# Designing a minibinder for a helix-turn-helix regulator

The target is a helix-turn-helix transcriptional regulator from Bacteroidota, possibly a single domain of the full protein.

Target sequence: MSERTPIEQYVINRVREKRKQKGWTQAEFASEAGYSYGFIGNVETANGDKKYNLNNLYRFAKVFGCSIREFFPEELSEIDQLMANK

The starting design is a 69-residue minibinder: MPRLSPERTDAALRALLDSLFDRFTALAARGADDREQDREFARALRELGLDEDDEEARPLRNLRRPFRS

Co-folded model of the target and the binder:
Amino acid sequence: MSERTPIEQYVINRVREKRKQKGWTQAEFASEAGYSYGFIGNVETANGDKKYNLNNLYRFAKVFGCSIREFFPEELSEIDQLMANK
Amino acid sequence: MPRLSPERTDAALRALLDSLFDRFTALAARGADDREQDREFARALRELGLDEDDEEARPLRNLRRPFRS
């Protein structure tokens, strides 16, 4: 089954948080990042199996003016905790 | 390369974590595929004397999945 891992879900949630901080709808964010209107919505769907890849995260970081690191947990122990609680 | 102690391994992996996002940013800027990403990840671990299979590298292995196509 092509389920999202806890890390992938964490990244999706952090990107969504940044989008909301900008005040953007999914369509506005997709447009700003150069993606089709439905792309962000497909990835943000709860319990879905879509995820972002490195090129997506790179583009998002440029659009938000931040590092891709900001989409990930700050500590290695936090990453381990997420994966162990699966 | 000698294996790091548990305490030094955490500090070294934390430093590697900090640098990985710069490395991956450069890879994305070049349009790198999954194989190039994997080679760079393995190279970064070797710089610390770690093998990709080492238990100490597990958090970083888990980090890699979000980047893959």

The site on the target is mostly helical. It combines hydrophobic residues, including L54, L57, Y58, I68, F72 and L76, with the charged E8, K51, R69 and D80. The binder meets it mainly through helices 1 and 3.

All structures and binding effects here are model predictions, not experimental findings. Each trial changes the running best, which at first is the starting design.

## Trial 1: D18S+L60V

With D18S+L60V, the design is likely a far poorer binder than the running best. Binder D18 originally forms a salt bridge with target R69, and binder L60 rests against target L76. The variant has no reliable pose. Losing the charge, shortening the leucine or both could be responsible.

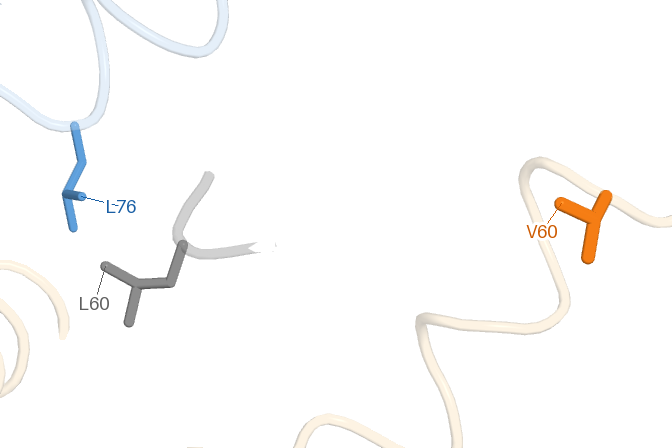
L60V near target L76, with the variant laid onto the earlier design's pose, the old side chain in gray, the new one in orange and the target in blue. In every panel, a dashed line is a polar contact in that particular model; only those that persist from model to model count as bonds in the text.

## Trial 2: Q37K

Here's the deal with the Q37K variant: it is predicted to bind far worse. Q37, on binder helix 2, lies against target L54, and no convincing complex emerges with lysine there. A charge beside that leucine may be costly to shield from water.

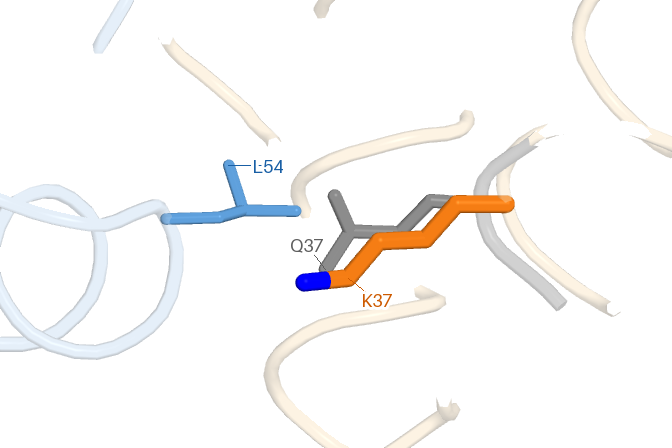
Q37K beside target L54.

## Trial 3: D18E+A29L

The D18E+A29L changes seem to hurt predicted binding badly. These helix 1 positions originally meet target R69 and Y58 respectively, but the variant cannot be placed with confidence. Glutamate keeps the charge and leucine stays hydrophobic, so extra size at either position may be the problem.

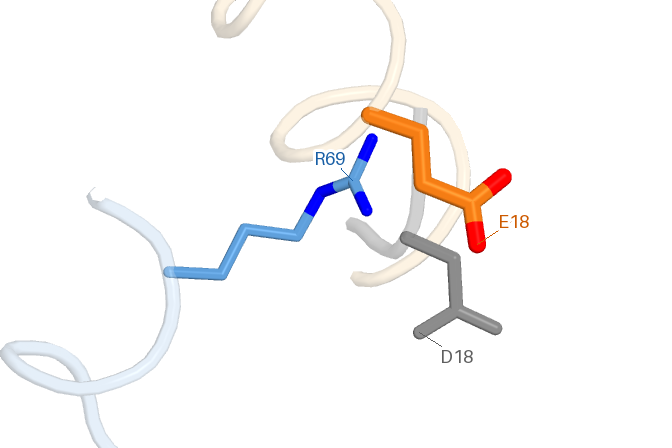
D18E beside target R69.

## Trial 4: R68W

R68W likely makes a much poorer binder than the running best. R68, in the binder's tail, has a backbone hydrogen bond to target K51. Tryptophan could in principle keep such a bond, yet the pose becomes uncertain. The contacts do not explain why.

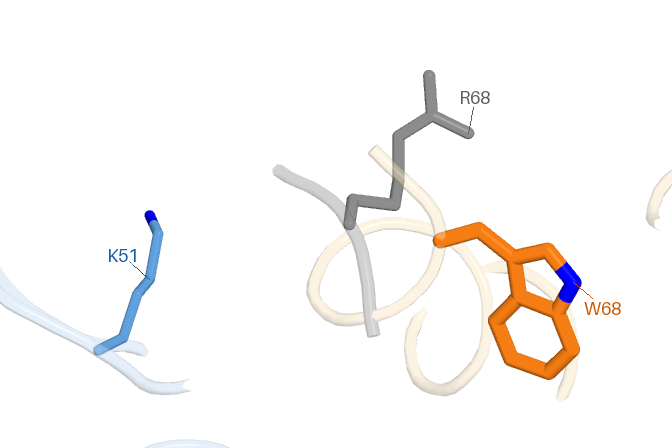
R68W beside target K51.

## Trial 5: P59Y+P66R

The P59Y+P66R variant is expected to bind far worse. On binder helix 3, P59 sits against target L76 and D80, while P66 nestles among target I7, E8, V11 and F72. No dependable pose remains. Either larger side chain might crowd its spot, and arginine also brings charge to largely hydrophobic surroundings.

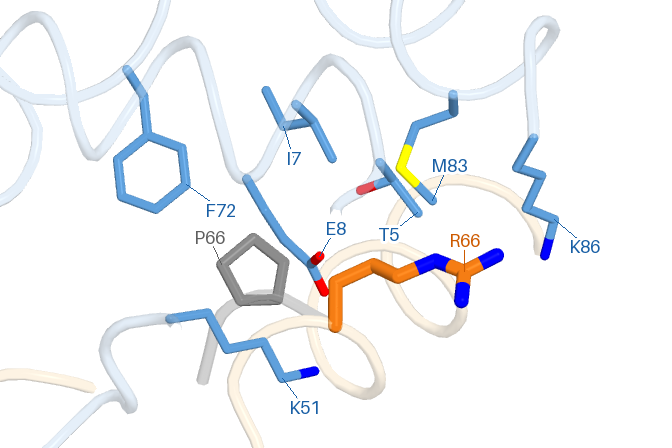
P66R with nearby target residues, including I7, E8, K51 and F72.

## Trial 6: A28L+P59Y

The A28L+P59Y changes seem to do serious harm to modelled binding. Binder A28 originally tucks against target L54 and Y58, and the variant's placement is unresolved. P59Y is shared with the previous trial, which makes it a suspect, but neither trial isolates it.

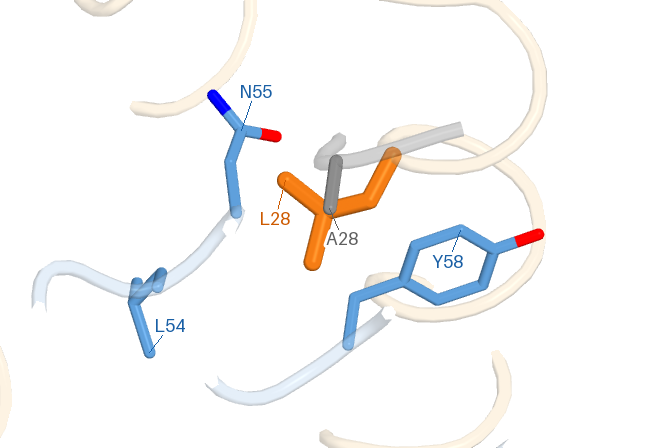
A28L beside target L54, N55 and Y58.

## Trial 7: Q37F+S69N

With Q37F+S69N, the binder is likely on par with the running best. Binder N69 hydrogen-bonds to target N53, which the serine only grazed, and binder R65 gains a backbone hydrogen bond to target K51. However, binder F37 hardly reaches target L54, and binder F24 loses its contact there. Gains and losses may cancel, and neither change is kept.

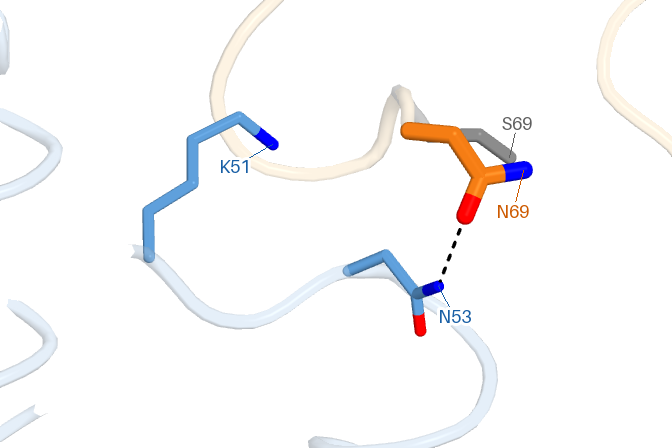
S69N beside target K51 and N53.

## Trial 8: R65M

Here's the deal with R65M: it is predicted to bind far better. On binder helix 3, R65 forms a salt bridge with target E8 but also sits near the positive target K51. Methionine gives up the bridge and lies against target T5, I7, E8 and M83. Relief from repulsion, perhaps helped by the broader packing, plausibly outweighs the lost bridge. This variant becomes the running best.

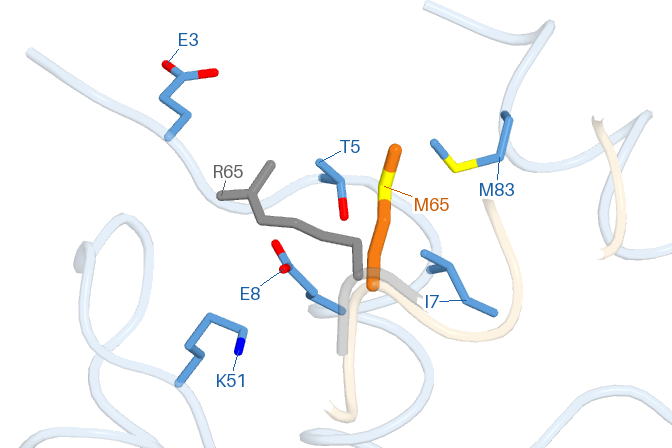
R65M with nearby target residues, including T5, I7, E8, K51 and M83.

## Trial 9: L17H+G31D

The L17H+G31D changes seem to hurt predicted binding. Binder H17 keeps the leucine's contacts with target E75 and L76 but loses target R69. In a binder loop, D31 brushes target N55, where glycine had no steady partner.

Elsewhere, binder F24 gains target I68, while binder M65 loses target I7 and M83, and binder P66 loses target V11. That looser helix 3 packing may explain the decline, and both changes are dropped.

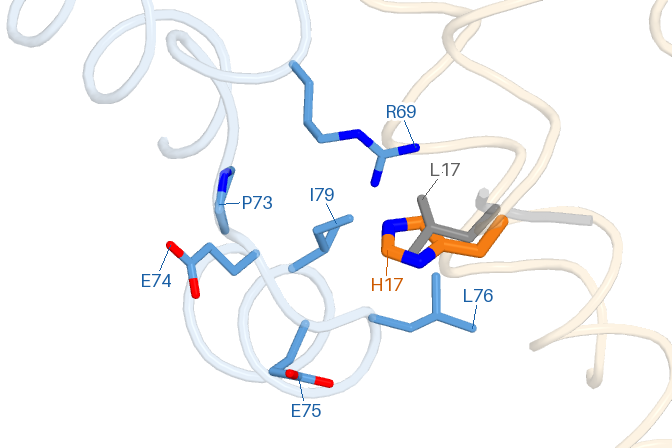
L17H with nearby target residues, including R69, E75 and L76.

## Trial 10: M65D+P66A

M65D+P66A likely gives a better binder than the running best. Binder D65 only skims target E8 and K51, giving up methionine's packing. Binder A66 keeps just target I7 from the proline's partners but adds a backbone hydrogen bond to target K51. Contact with target I79 passes from binder L63 to P59.

Replacing proline may let the backbone settle into that bond, and aspartate, like methionine, avoids a positive charge near target K51. Their separate effects are unknown, and both are carried forward.

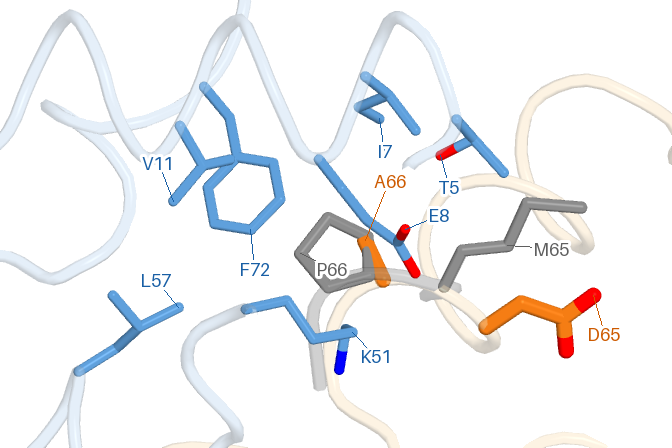
M65D+P66A with nearby target residues, including I7, E8 and K51.

## Trial 11: L17H

The L17H variant is expected to bind about the same as the running best. Histidine preserves the leucine's contact with target L76 and adds target E75, to no clear benefit, so it is not kept. This casts suspicion on G31D in trial 9, although the surrounding design has since changed.

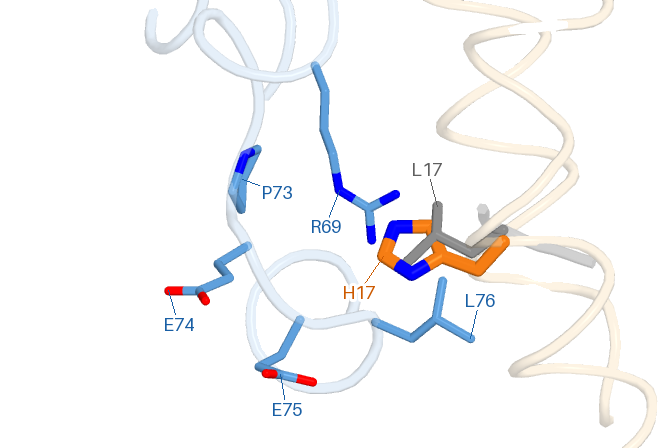
L17H with nearby target residues, including E75 and L76.

## Trial 12: L17M+A28Y

The L17M+A28Y changes seem to weaken computed binding sharply. Binder L17 originally touches target L76, and binder A28 touches target L54 and Y58, but the variant has no trustworthy pose. Position 17 tolerates histidine, whereas both variants enlarging A28 fare badly. Crowding at 28 is therefore plausible, though never tested alone.

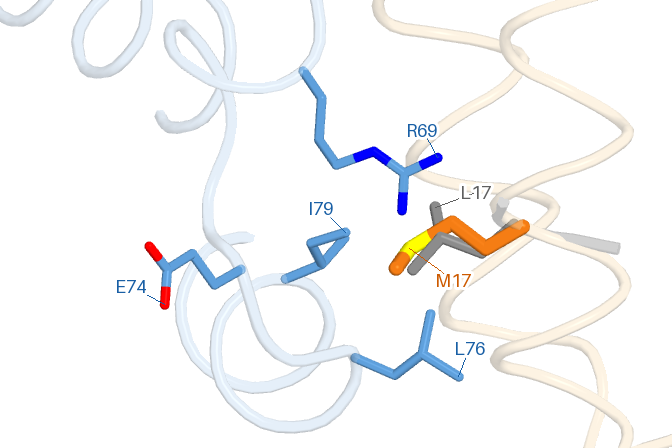
L17M beside target R69, E74, L76 and I79.

## Trial 13: F67H

With F67H, the design is likely a far poorer binder than the running best. F67, on binder helix 3, fits among target L54, L57, I68 and F72. Histidine keeps the backbone hydrogen bond with target L54 but loses target L57 and I68. The backbone bond to target K51 also shifts from binder A66 to D65. A smaller, more polar ring probably fills this hydrophobic pocket poorly.

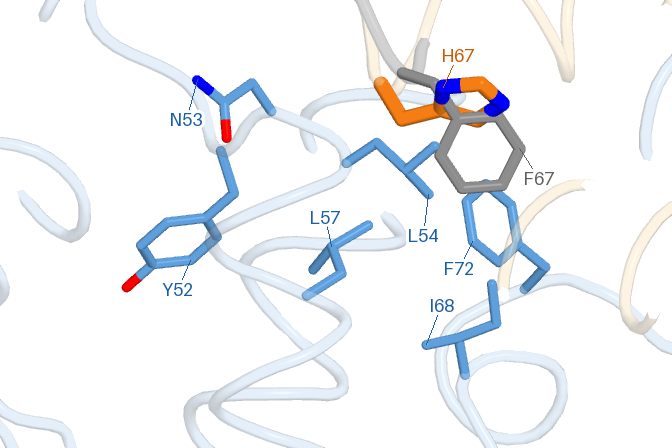
F67H with nearby target residues, including L54, L57, I68 and F72.

## Trial 14: P59H

Here's the deal with P59H: it is modelled to bind far worse. Histidine still meets target L76 and D80 but loses target I79. Binder E55 now approaches the like-charged target D80, binder F67 loses target L57 and I68, and binder D65 takes over A66's bond to target K51. The compact proline may be what lets helix 3 seat properly.

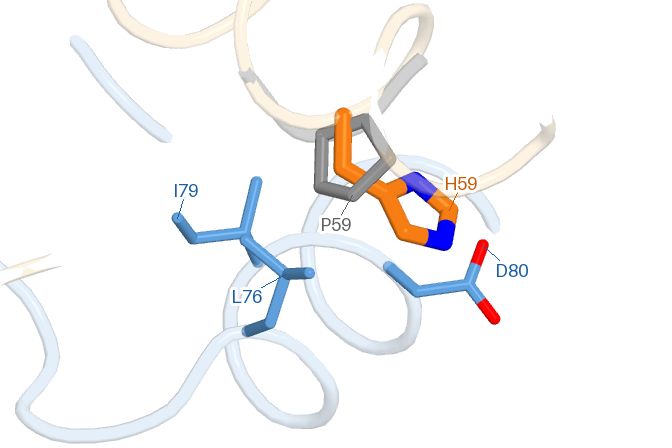
P59H beside target L76, I79 and D80.

## Trial 15: D18T+F21Q

The D18T+F21Q changes seem to hurt predicted binding severely. Threonine cannot reproduce binder D18's salt bridge with target R69, and glutamine replaces a ring that lies across target I68, R69 and F72. The variant has no credible pose, and either loss could be the cause.

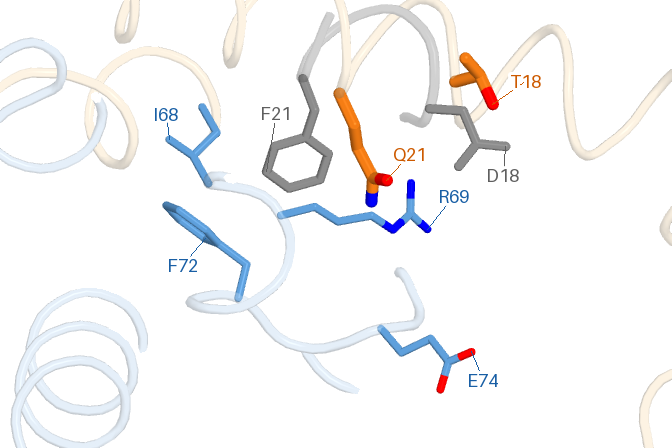
D18T+F21Q near target I68, R69, F72 and E74, with the variant laid onto the earlier design's pose.

## Trial 16: F21M+A29K

F21M+A29K likely leaves the binder on par with the running best. Binder M21 retains the ring's contacts with target I68, R69 and F72, and binder K29, like alanine, leans on target Y58. A flexible hydrophobic side chain can apparently stand in for phenylalanine here. Neither change is kept.

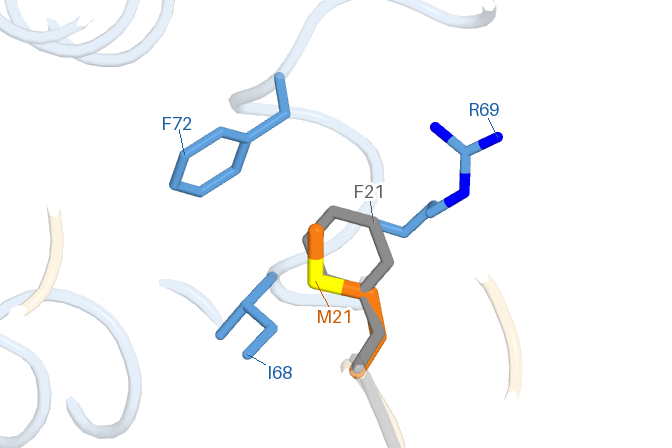
F21M beside target I68, R69 and F72.

## Trial 17: F67L+R68W

The F67L+R68W variant is predicted to bind far worse. The two positions keep their backbone hydrogen bonds, to target L54 and K51 respectively, but leucine fails to reach target L57 and I68. That echoes F67H and suggests an underfilled pocket. However, R68W alone was damaging in trial 4, so the blame cannot be pinned on leucine.

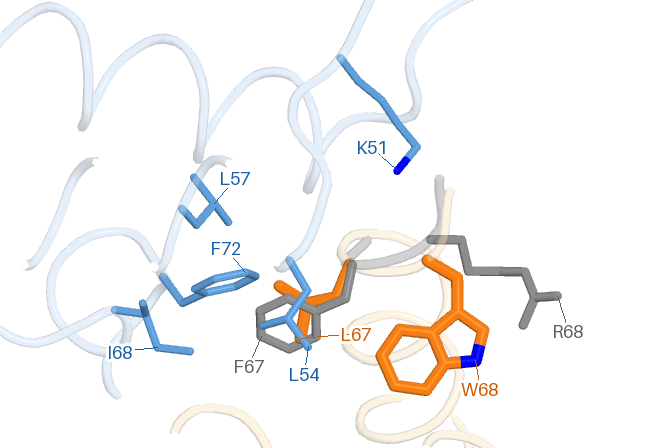
F67L+R68W beside target K51, L54, L57, I68 and F72.

## The final design

The overall best comes from trial 10. It differs from the start by R65D+P66A and is predicted to bind far better, with a confidently modelled interface.

Final sequence: MPRLSPERTDAALRALLDSLFDRFTALAARGADDREQDREFARALRELGLDEDDEEARPLRNLRDAFRS

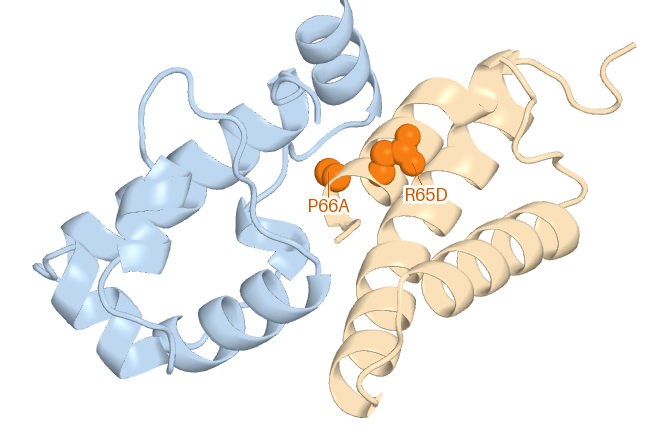
The whole final complex, with the target in pale blue, the binder in pale orange and the R65D+P66A side chains as orange spheres.

## What this target wants from a binder

The predictions favor a well-filled hydrophobic center. Binder position 67 does best as phenylalanine, reaching target L54, L57, I68 and F72. Binder position 21 suits a sizeable hydrophobic side chain, either phenylalanine or methionine.

Around that center, they favor compact binder residues: proline at 59 against target L76, I79 and D80, and probably alanine at 28 against target L54 and Y58. Binder D18, paired with target R69, also looks worth keeping, although it was only changed alongside other positions.

Near target K51, the favored binder combination is D65 with A66, plus the original R68, with the latter two providing backbone hydrogen bonds. The predictions argue against arginine at binder position 65, lysine at 37, tryptophan at 68, bulky rings at 59 and smaller side chains at 67.